# Minibinder mutations against the endoribonuclease YbeY

The target was YbeY from Acetobacteraceae, an endoribonuclease of a family involved in ribosomal RNA maturation. The site spanned several strands, an adjoining helix and nearby loops.

Target sequence: MKRPTAPHAEVLVSDPRWRAALGNVEQLVQRACQMAQRHGNIFPENRPGPSFVFADDRHIRQLNAQFRGKNKPTNVLTFEPPAPMLGGDIILAYETMYREALQARKTLRAHTVHLTVHGLLHLAGYDHHHPGEARQMEGLETFILRRMGFGDPWKPRIYPSC

Starting 65-residue minibinder: MSRIIRRIRYLLENGAPPEEIRRELREILAEHRDFFRQLLRRLDSLSGEELRRILRWFAKAFARR

Here is the predicted structure of the unmutated complex.
Amino acid sequence: MKRPTAPHAEVLVSDPRWRAALGNVEQLVQRACQMAQRHGNIFPENRPGPSFVFADDRHIRQLNAQFRGKNKPTNVLTFEPPAPMLGGDIILAYETMYREALQARKTLRAHTVHLTVHGLLHLAGYDHHHPGEARQMEGLETFILRRMGFGDPWKPRIYPSC
Amino acid sequence: MSRIIRRIRYLLENGAPPEEIRRELREILAEHRDFFRQLLRRLDSLSGEELRRILRWFAKAFARR
Repeated sequence: MKRPTAPHAEVLVSDPRWRAALGNVEQLVQRACQMAQRHGNIFPENRPGPSFVFADDRHIRQLNAQFRGKNKPTNVLTFEPPAPMLGGDIILAYETMYREALQARKTLRAHTVHLTVHGLLHLAGYDHHHPGEARQMEGLETFILRRMGFGDPWKPRIYPSC
Repeated sequence: MSRIIRRIRYLLENGAPPEEIRRELREILAEHRDFFRQLLRRLDSLSGEELRRILRWFAKAFARR
């Protein structure tokens, strides 16, 4: 049986700085989903696509405080789908992502695509808490990013908060 | 956070009917409507069993923190 195509990802750009910096954010996300599906086969056949919110530090801090018990911004936050009929949820924080990209001398686009793919793999059940699992996940991330035309996302290392 | 977890547990422990679960989930998640928009859109189409599964998932996920 052929590997299913990537589902449609829902994208909401709630902070317009993302649009100003990246342009067609929806296309960028959908391409990341397509590449992750092609090379990682991460999307179940009967589950809706993931939902992305391109937001800011304030929004992520509020989610952290209310649902994680922490009052801190983070670069990306993922919520695994609570049921098979739902897709997962991913939210990104503009200010933190922008600062990290500058410090790492990466474009915001490259850093954003990396954390988008990272979030997708996390939703698919990949884990980076143990060295063997981390190598597998990072290897796949690197492969996907290179296929999308970006450099090694782990040079330098910026660990997502997941 | 403790308020949200306590409310979720209350709904489960008292066998809340589906309409009460839908109403309470809309209130609990309202501040983050954009983030939870898939779930919020689906609430009216979910069965009572599916709604309770979602409540249990939230209770378990947030208890780990």

All structures and binding outcomes here were computed, and no affinity was measured. Each design was made from and compared with the parent sequence, meaning the best one up to that point. Mutations always refer to the binder.

## Arg65Glu

The binder's last residue, Arg65, lay against the like-charged target Arg68. In the Arg65Glu variant, predicted recognition of the target was intact. Glu65 found no steady partner, and binder Met1 lost target Gln66. Relieving the repulsion apparently offered little at this terminus.

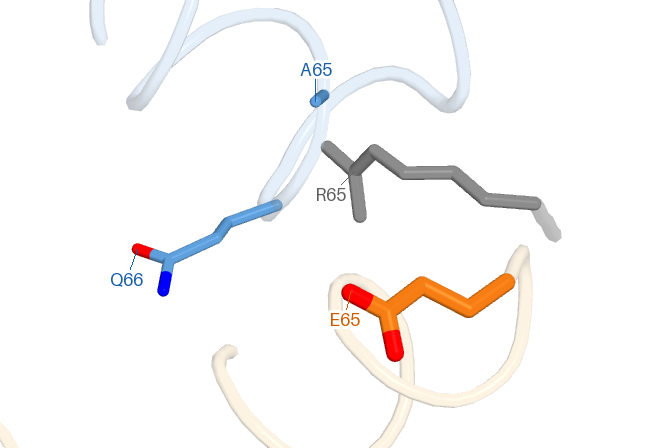
Arg65Glu near target Ala65 and Gln66, with the old binder overlaid on the new pose (old side chain gray, new orange, target residues blue). Here and below, any dashes link polar atoms that lie close in one sampled model; the text follows the consensus of the predictions, so the two can differ.

## Arg37Val

Arg37, in helix 3, formed a salt bridge with target Glu10 and hydrogen bonds to Ser51 and the Phe52 backbone. The change to valine was predicted to be neutral for binding. Its placement was uncertain, but the result suggested that those polar bonds were dispensable.

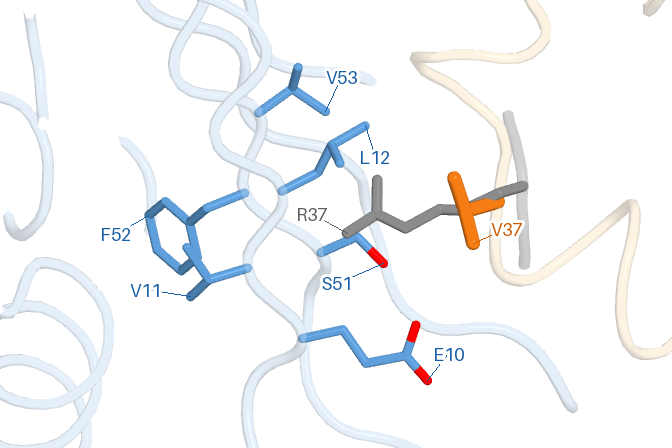
Arg37Val beside target Glu10, Leu12, Ser51 and Phe52.

## Arg41Met

One turn along, Arg41 also paired with target Glu10. Predicted affinity fell after Arg41Met. No reliable pose emerged, though methionine cannot form a salt bridge, and losing it was the likely cost.

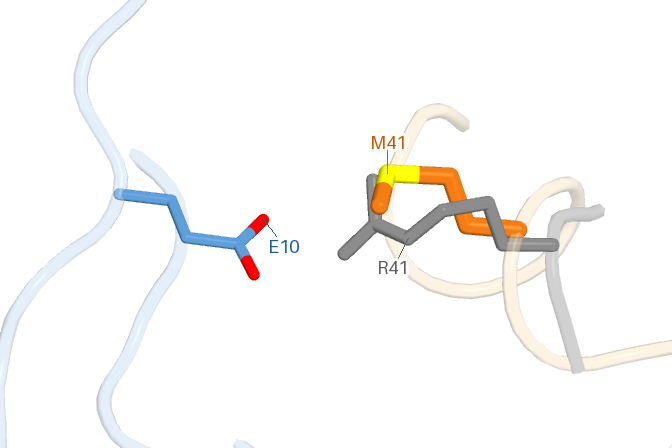
Arg41Met with target Glu10.

## Arg53Asn

Arg53, in helix 4, only grazed target Pro82, Ala83 and Pro84. Modelled in complex, the Arg53Asn variant seemed no different as a binder. Asn53 had no stable contact, and binder Arg42 lost its hydrogen bond to the target Met85 backbone. Both interactions appeared peripheral.

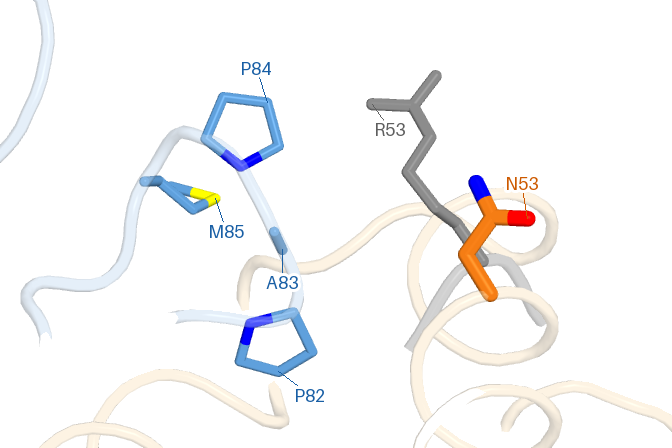
Arg53Asn beside the target loop from Pro82 to Met85.

## Arg42Leu

Arg42 rested on target Met85 and Leu86 and hydrogen-bonded to the Met85 backbone. The bottom line on Arg42Leu was that predicted binding was unaffected. Leucine touched both residues without the hydrogen bond, so nonpolar contact was probably enough.

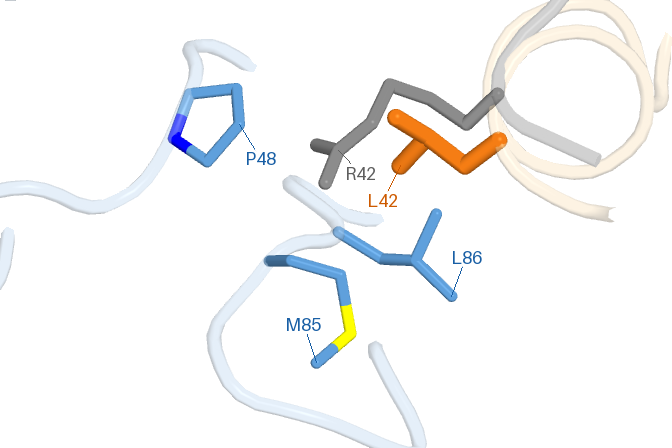
Arg42Leu with target Pro48, Met85 and Leu86.

## Phe35Tyr

Phe35, in the loop before helix 3, sat against target Leu63, Phe79, Asp89, Ile90 and Ile91. With tyrosine there, modelled recognition held steady. The ring contacted target Val53, His59, Leu63 and Ile91, while binder His32 lost target Gln62 and binder Arg37 lost its hydrogen bonds. This largely nonpolar patch seemed to accept either ring.

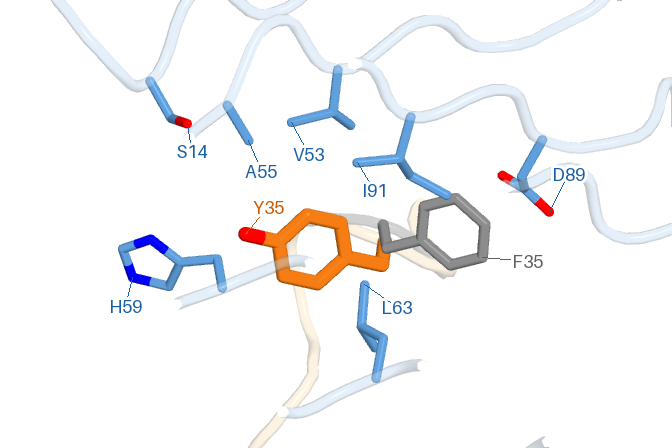
Phe35Tyr among target Val53, His59, Leu63, Asp89 and Ile91.

## His32Leu

His32 lay along the target helix at Gln62, Leu63 and Phe67 and hydrogen-bonded to Gln66. The His32Leu change was predicted to hurt binding. The variant could not be placed confidently, but leucine lacks both the flat ring and the hydrogen-bonding nitrogens, and either may have mattered.

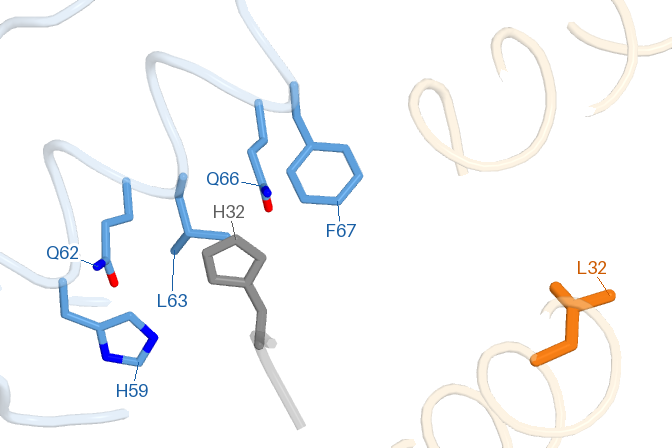
His32Leu overlaid on the parent's pose, with target Gln62, Leu63, Gln66 and Phe67.

## Phe35Glu

The parent's Phe35 covered the patch around target Leu63 and Ile91. Computed affinity after Phe35Glu was reduced, and the pose was unresolved. A carboxylate would probably be costly to bury among nonpolar side chains, especially near target Asp89.

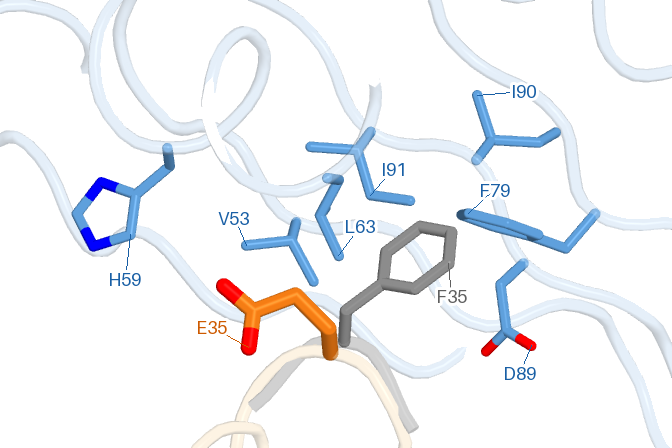
Phe35Glu with target Leu63, Phe79, Asp89 and Ile91.

## Arg65Lys

This mutation shortened the side chain next to target Arg68 while keeping its positive charge. In the modelled complex, Arg65Lys seemed to bind much as the parent did. Lys65 rested on target Gly69, and the terminus again appeared permissive.

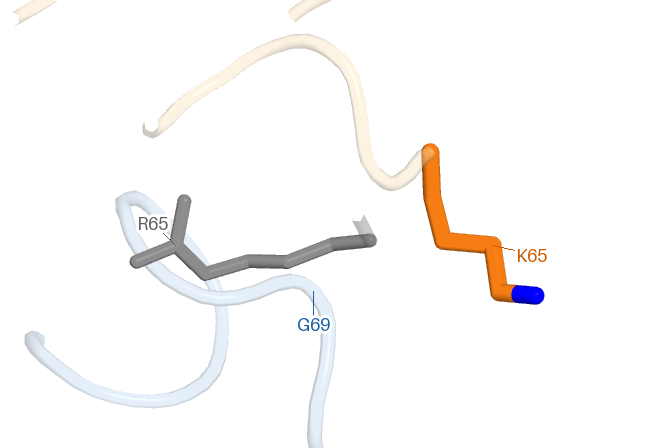
Arg65Lys by target Gly69, with the old binder overlaid on the new pose.

## Ile28Met

Ile28, in helix 2, brushed target Phe67. Ile28Met left predicted binding unaffected. Methionine only skimmed target Gln66, so the position was probably too far out to contribute.

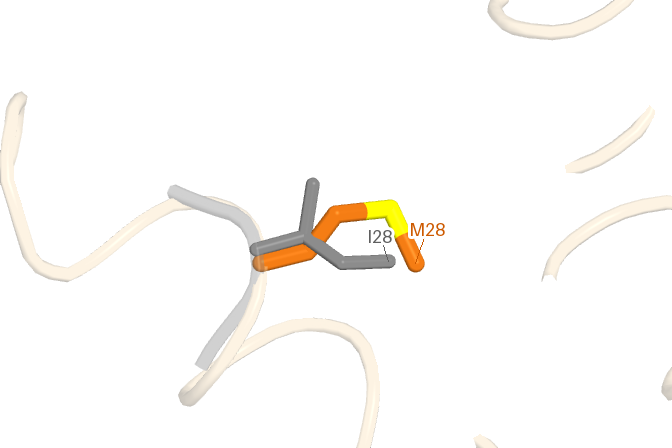
Ile28Met, with no target residue near enough to draw.

## Met1Pro

The binder's first residue leaned on target Gln66. In the Met1Pro variant, computed recognition was preserved. Proline made no lasting contact, suggesting that the original one was worth little.

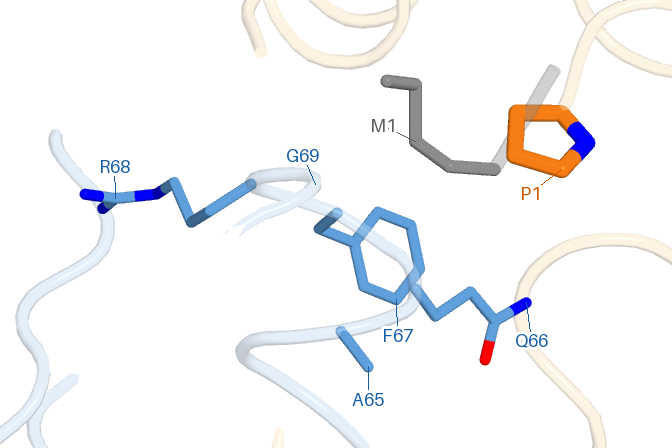
Met1Pro near the target stretch from Ala65 to Gly69.

## Arg65Ala

Here the side chain beside target Arg68 was cut to a methyl group. The change was neutral for predicted binding. Ala65 made only glancing contact with target Ala65, Gln66 and Gly69. Neither charge nor length seemed to matter at this position.

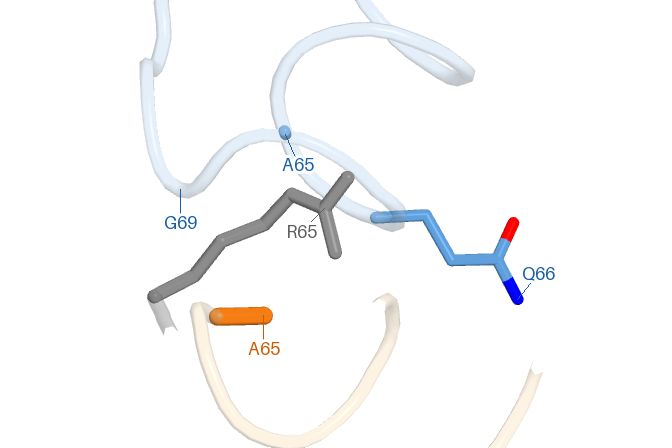
Arg65Ala by target Ala65, Gln66 and Gly69, with the old binder overlaid on the new pose.

## Asp34Glu

Asp34, in the loop before helix 3, touched target Leu12. Expected affinity after Asp34Glu was unchanged. The pose was uncertain, but the longer side chain presumably still presented a charge to a nonpolar neighbour.

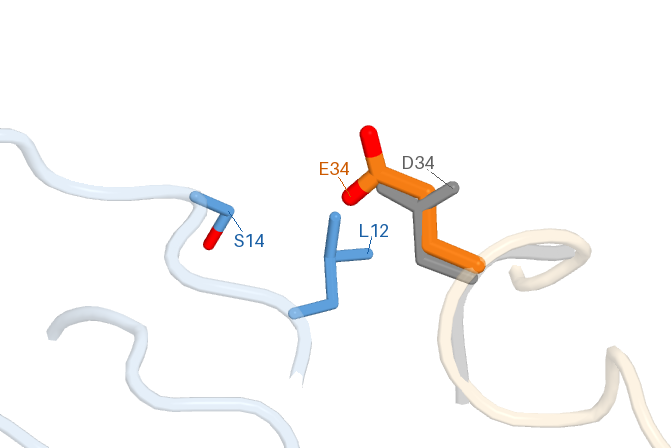
Asp34Glu with target Leu12 and Ser14.

## Arg56Glu

Arg56, in helix 4, had no steady contact with the target. Modelled in complex, the Arg56Glu variant was seemingly a stronger binder, and it became the parent sequence. Glu56 also stayed clear of the target. Binder Gln38 gained a hydrogen bond to target Glu10, while binder Met1 lost target Gln66 and binder Arg37 lost its bond to the target Phe52 backbone. These shifts did not clearly explain the gain. An acid may have stabilized the arginine-rich helix.

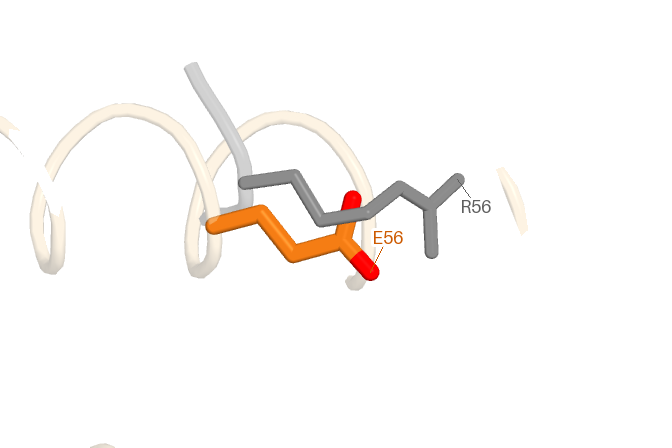
Arg56Glu, with no target residue close enough to show.

## Arg37Gly

In this parent, Arg37 paired with target Glu10, bonded to Ser51 and lay on Leu12. The verdict on Arg37Gly was far poorer predicted binding, with no dependable pose. Since valine had been tolerated, albeit in the earlier parent, lost charge alone was an unlikely cause. Glycine may have loosened helix 3 or left target Leu12 uncovered.

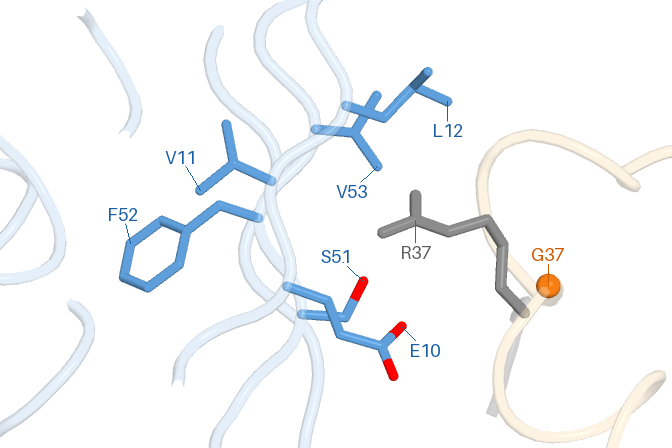
Arg37Gly beside target Glu10, Leu12 and Ser51.

## Asp34Leu

Asp34 still had target Leu12 as its only contact. In the Asp34Leu variant, predicted recognition was far better, and the mutation joined Arg56Glu in the parent sequence. Leu34 reached target Leu12, Ser14 and His59. Binder Phe35 traded target Phe79 for Val53 and His59, and binder Ala61 met target Phe67. Binder Glu31 lost a hydrogen bond to target Gln66, and binder His32 lost target Gln62. Leucine probably let the loop settle onto a surface where either acid would have had to shed water.

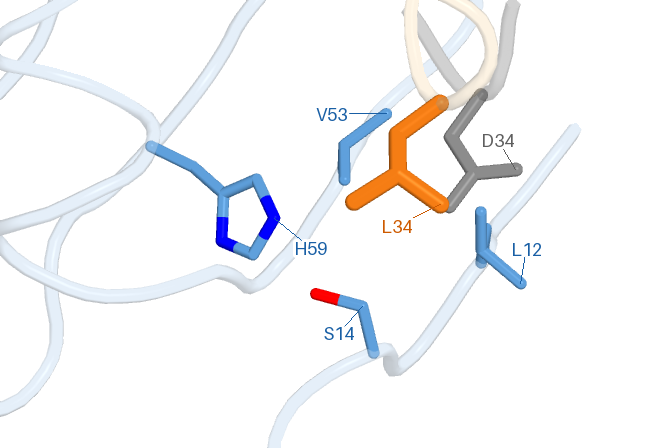
Asp34Leu among target Leu12, Ser14, Val53 and His59.

## Trp57Phe

Trp57, in helix 4, lay against target Phe79 and Pro82. The Trp57Phe change weakened predicted binding. Phenylalanine kept only Pro82, and binder Ala61 lost target Phe67. The larger indole ring likely filled this space better and helped seat the helix.

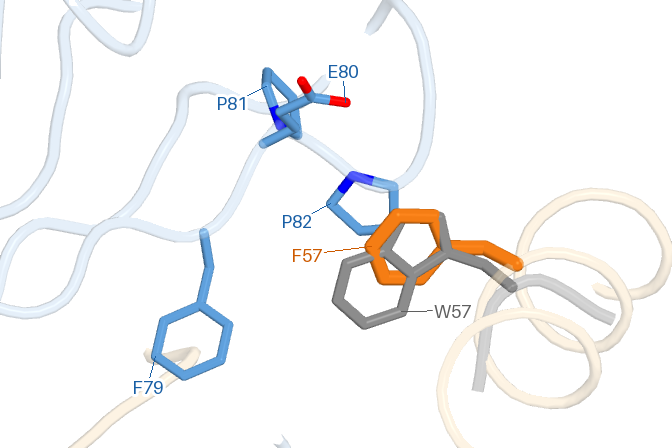
Trp57Phe beside the target stretch from Phe79 to Pro82.

## Glu31Tyr

Glu31, in helix 2, now made only slight contact with target Gln66. Computed affinity after Glu31Tyr stayed about the same. Tyrosine found no consistent partner, so its added bulk apparently went unused.

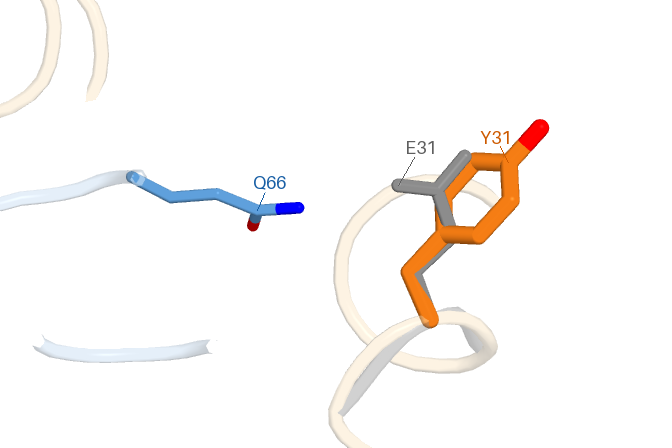
Glu31Tyr with target Gln66.

## Phe35Val

Next to Leu34, Phe35 contacted target Val53, His59, Leu63 and Ile91. The modelled Phe35Val variant appeared to be a stronger binder and was kept. Valine retained Leu63 and Ile91, and binder Leu34 shifted from target Leu12 to Val53. Binder Phe36 gained contact with target Pro82 and a backbone hydrogen bond to Asp89, while binder Gln38 lost its bond to target Glu10. A smaller nonpolar side chain may have let the loop sit closer, although valine was tested only alongside Leu34 and Glu56.

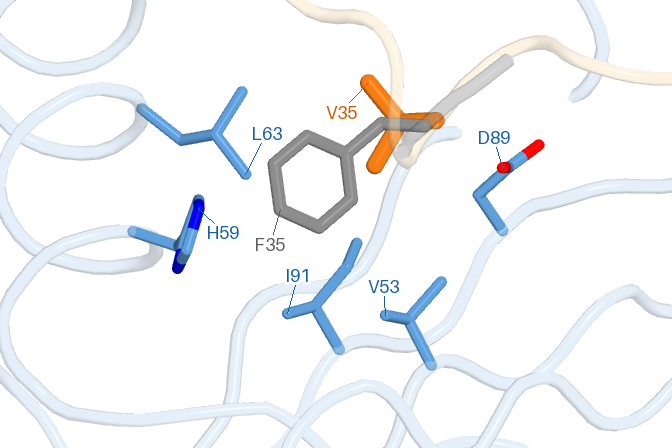
Phe35Val among target Val53, His59, Leu63, Asp89 and Ile91.

## Asp34Leu + Phe35Val + Arg56Glu

The best design carried these three mutations. It was predicted to bind far better than the starting sequence, and its interface was modelled with confidence.

Final sequence: MSRIIRRIRYLLENGAPPEEIRRELREILAEHRLVFRQLLRRLDSLSGEELRRILEWFAKAFARR

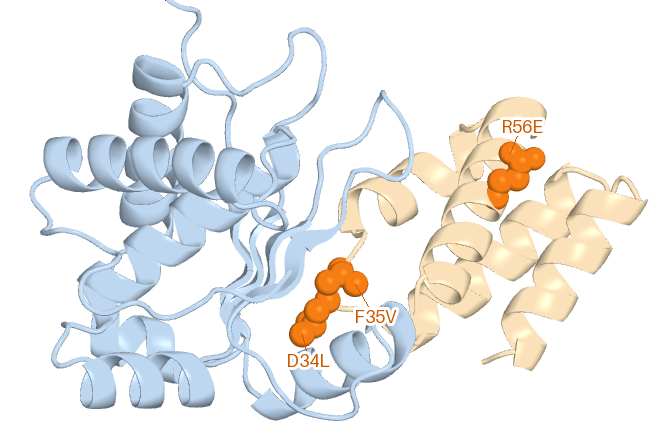
The final complex, with the target pale blue, the binder pale orange and the Asp34Leu, Phe35Val and Arg56Glu side chains as orange spheres.

## What the target wants from a binder

The predictions favored a nonpolar binder loop over the target's strands and helix. Leucine at 34, against target Ser14, Val53 and His59, gave the largest predicted gain. Beside it, position 35 did best with a compact valine on target Leu63 and Ile91. Phe36 covered target Phe67, Phe79 and Pro82, but was never varied.

Around that loop, the models favored keeping His32 at target Gln66, a positive Arg41 at target Glu10 and the large ring of Trp57 at target Pro82. Position 37, over target Leu12, accepted arginine or valine. Glutamate was preferred to arginine at 56, probably for an indirect reason. The substitutions tried at 1, 28, 31, 42, 53 and 65 made little difference.

The predictions argued against acids at 34 or 35, glycine at 37, leucine at 32, removing the charge at 41 and shrinking the ring at 57.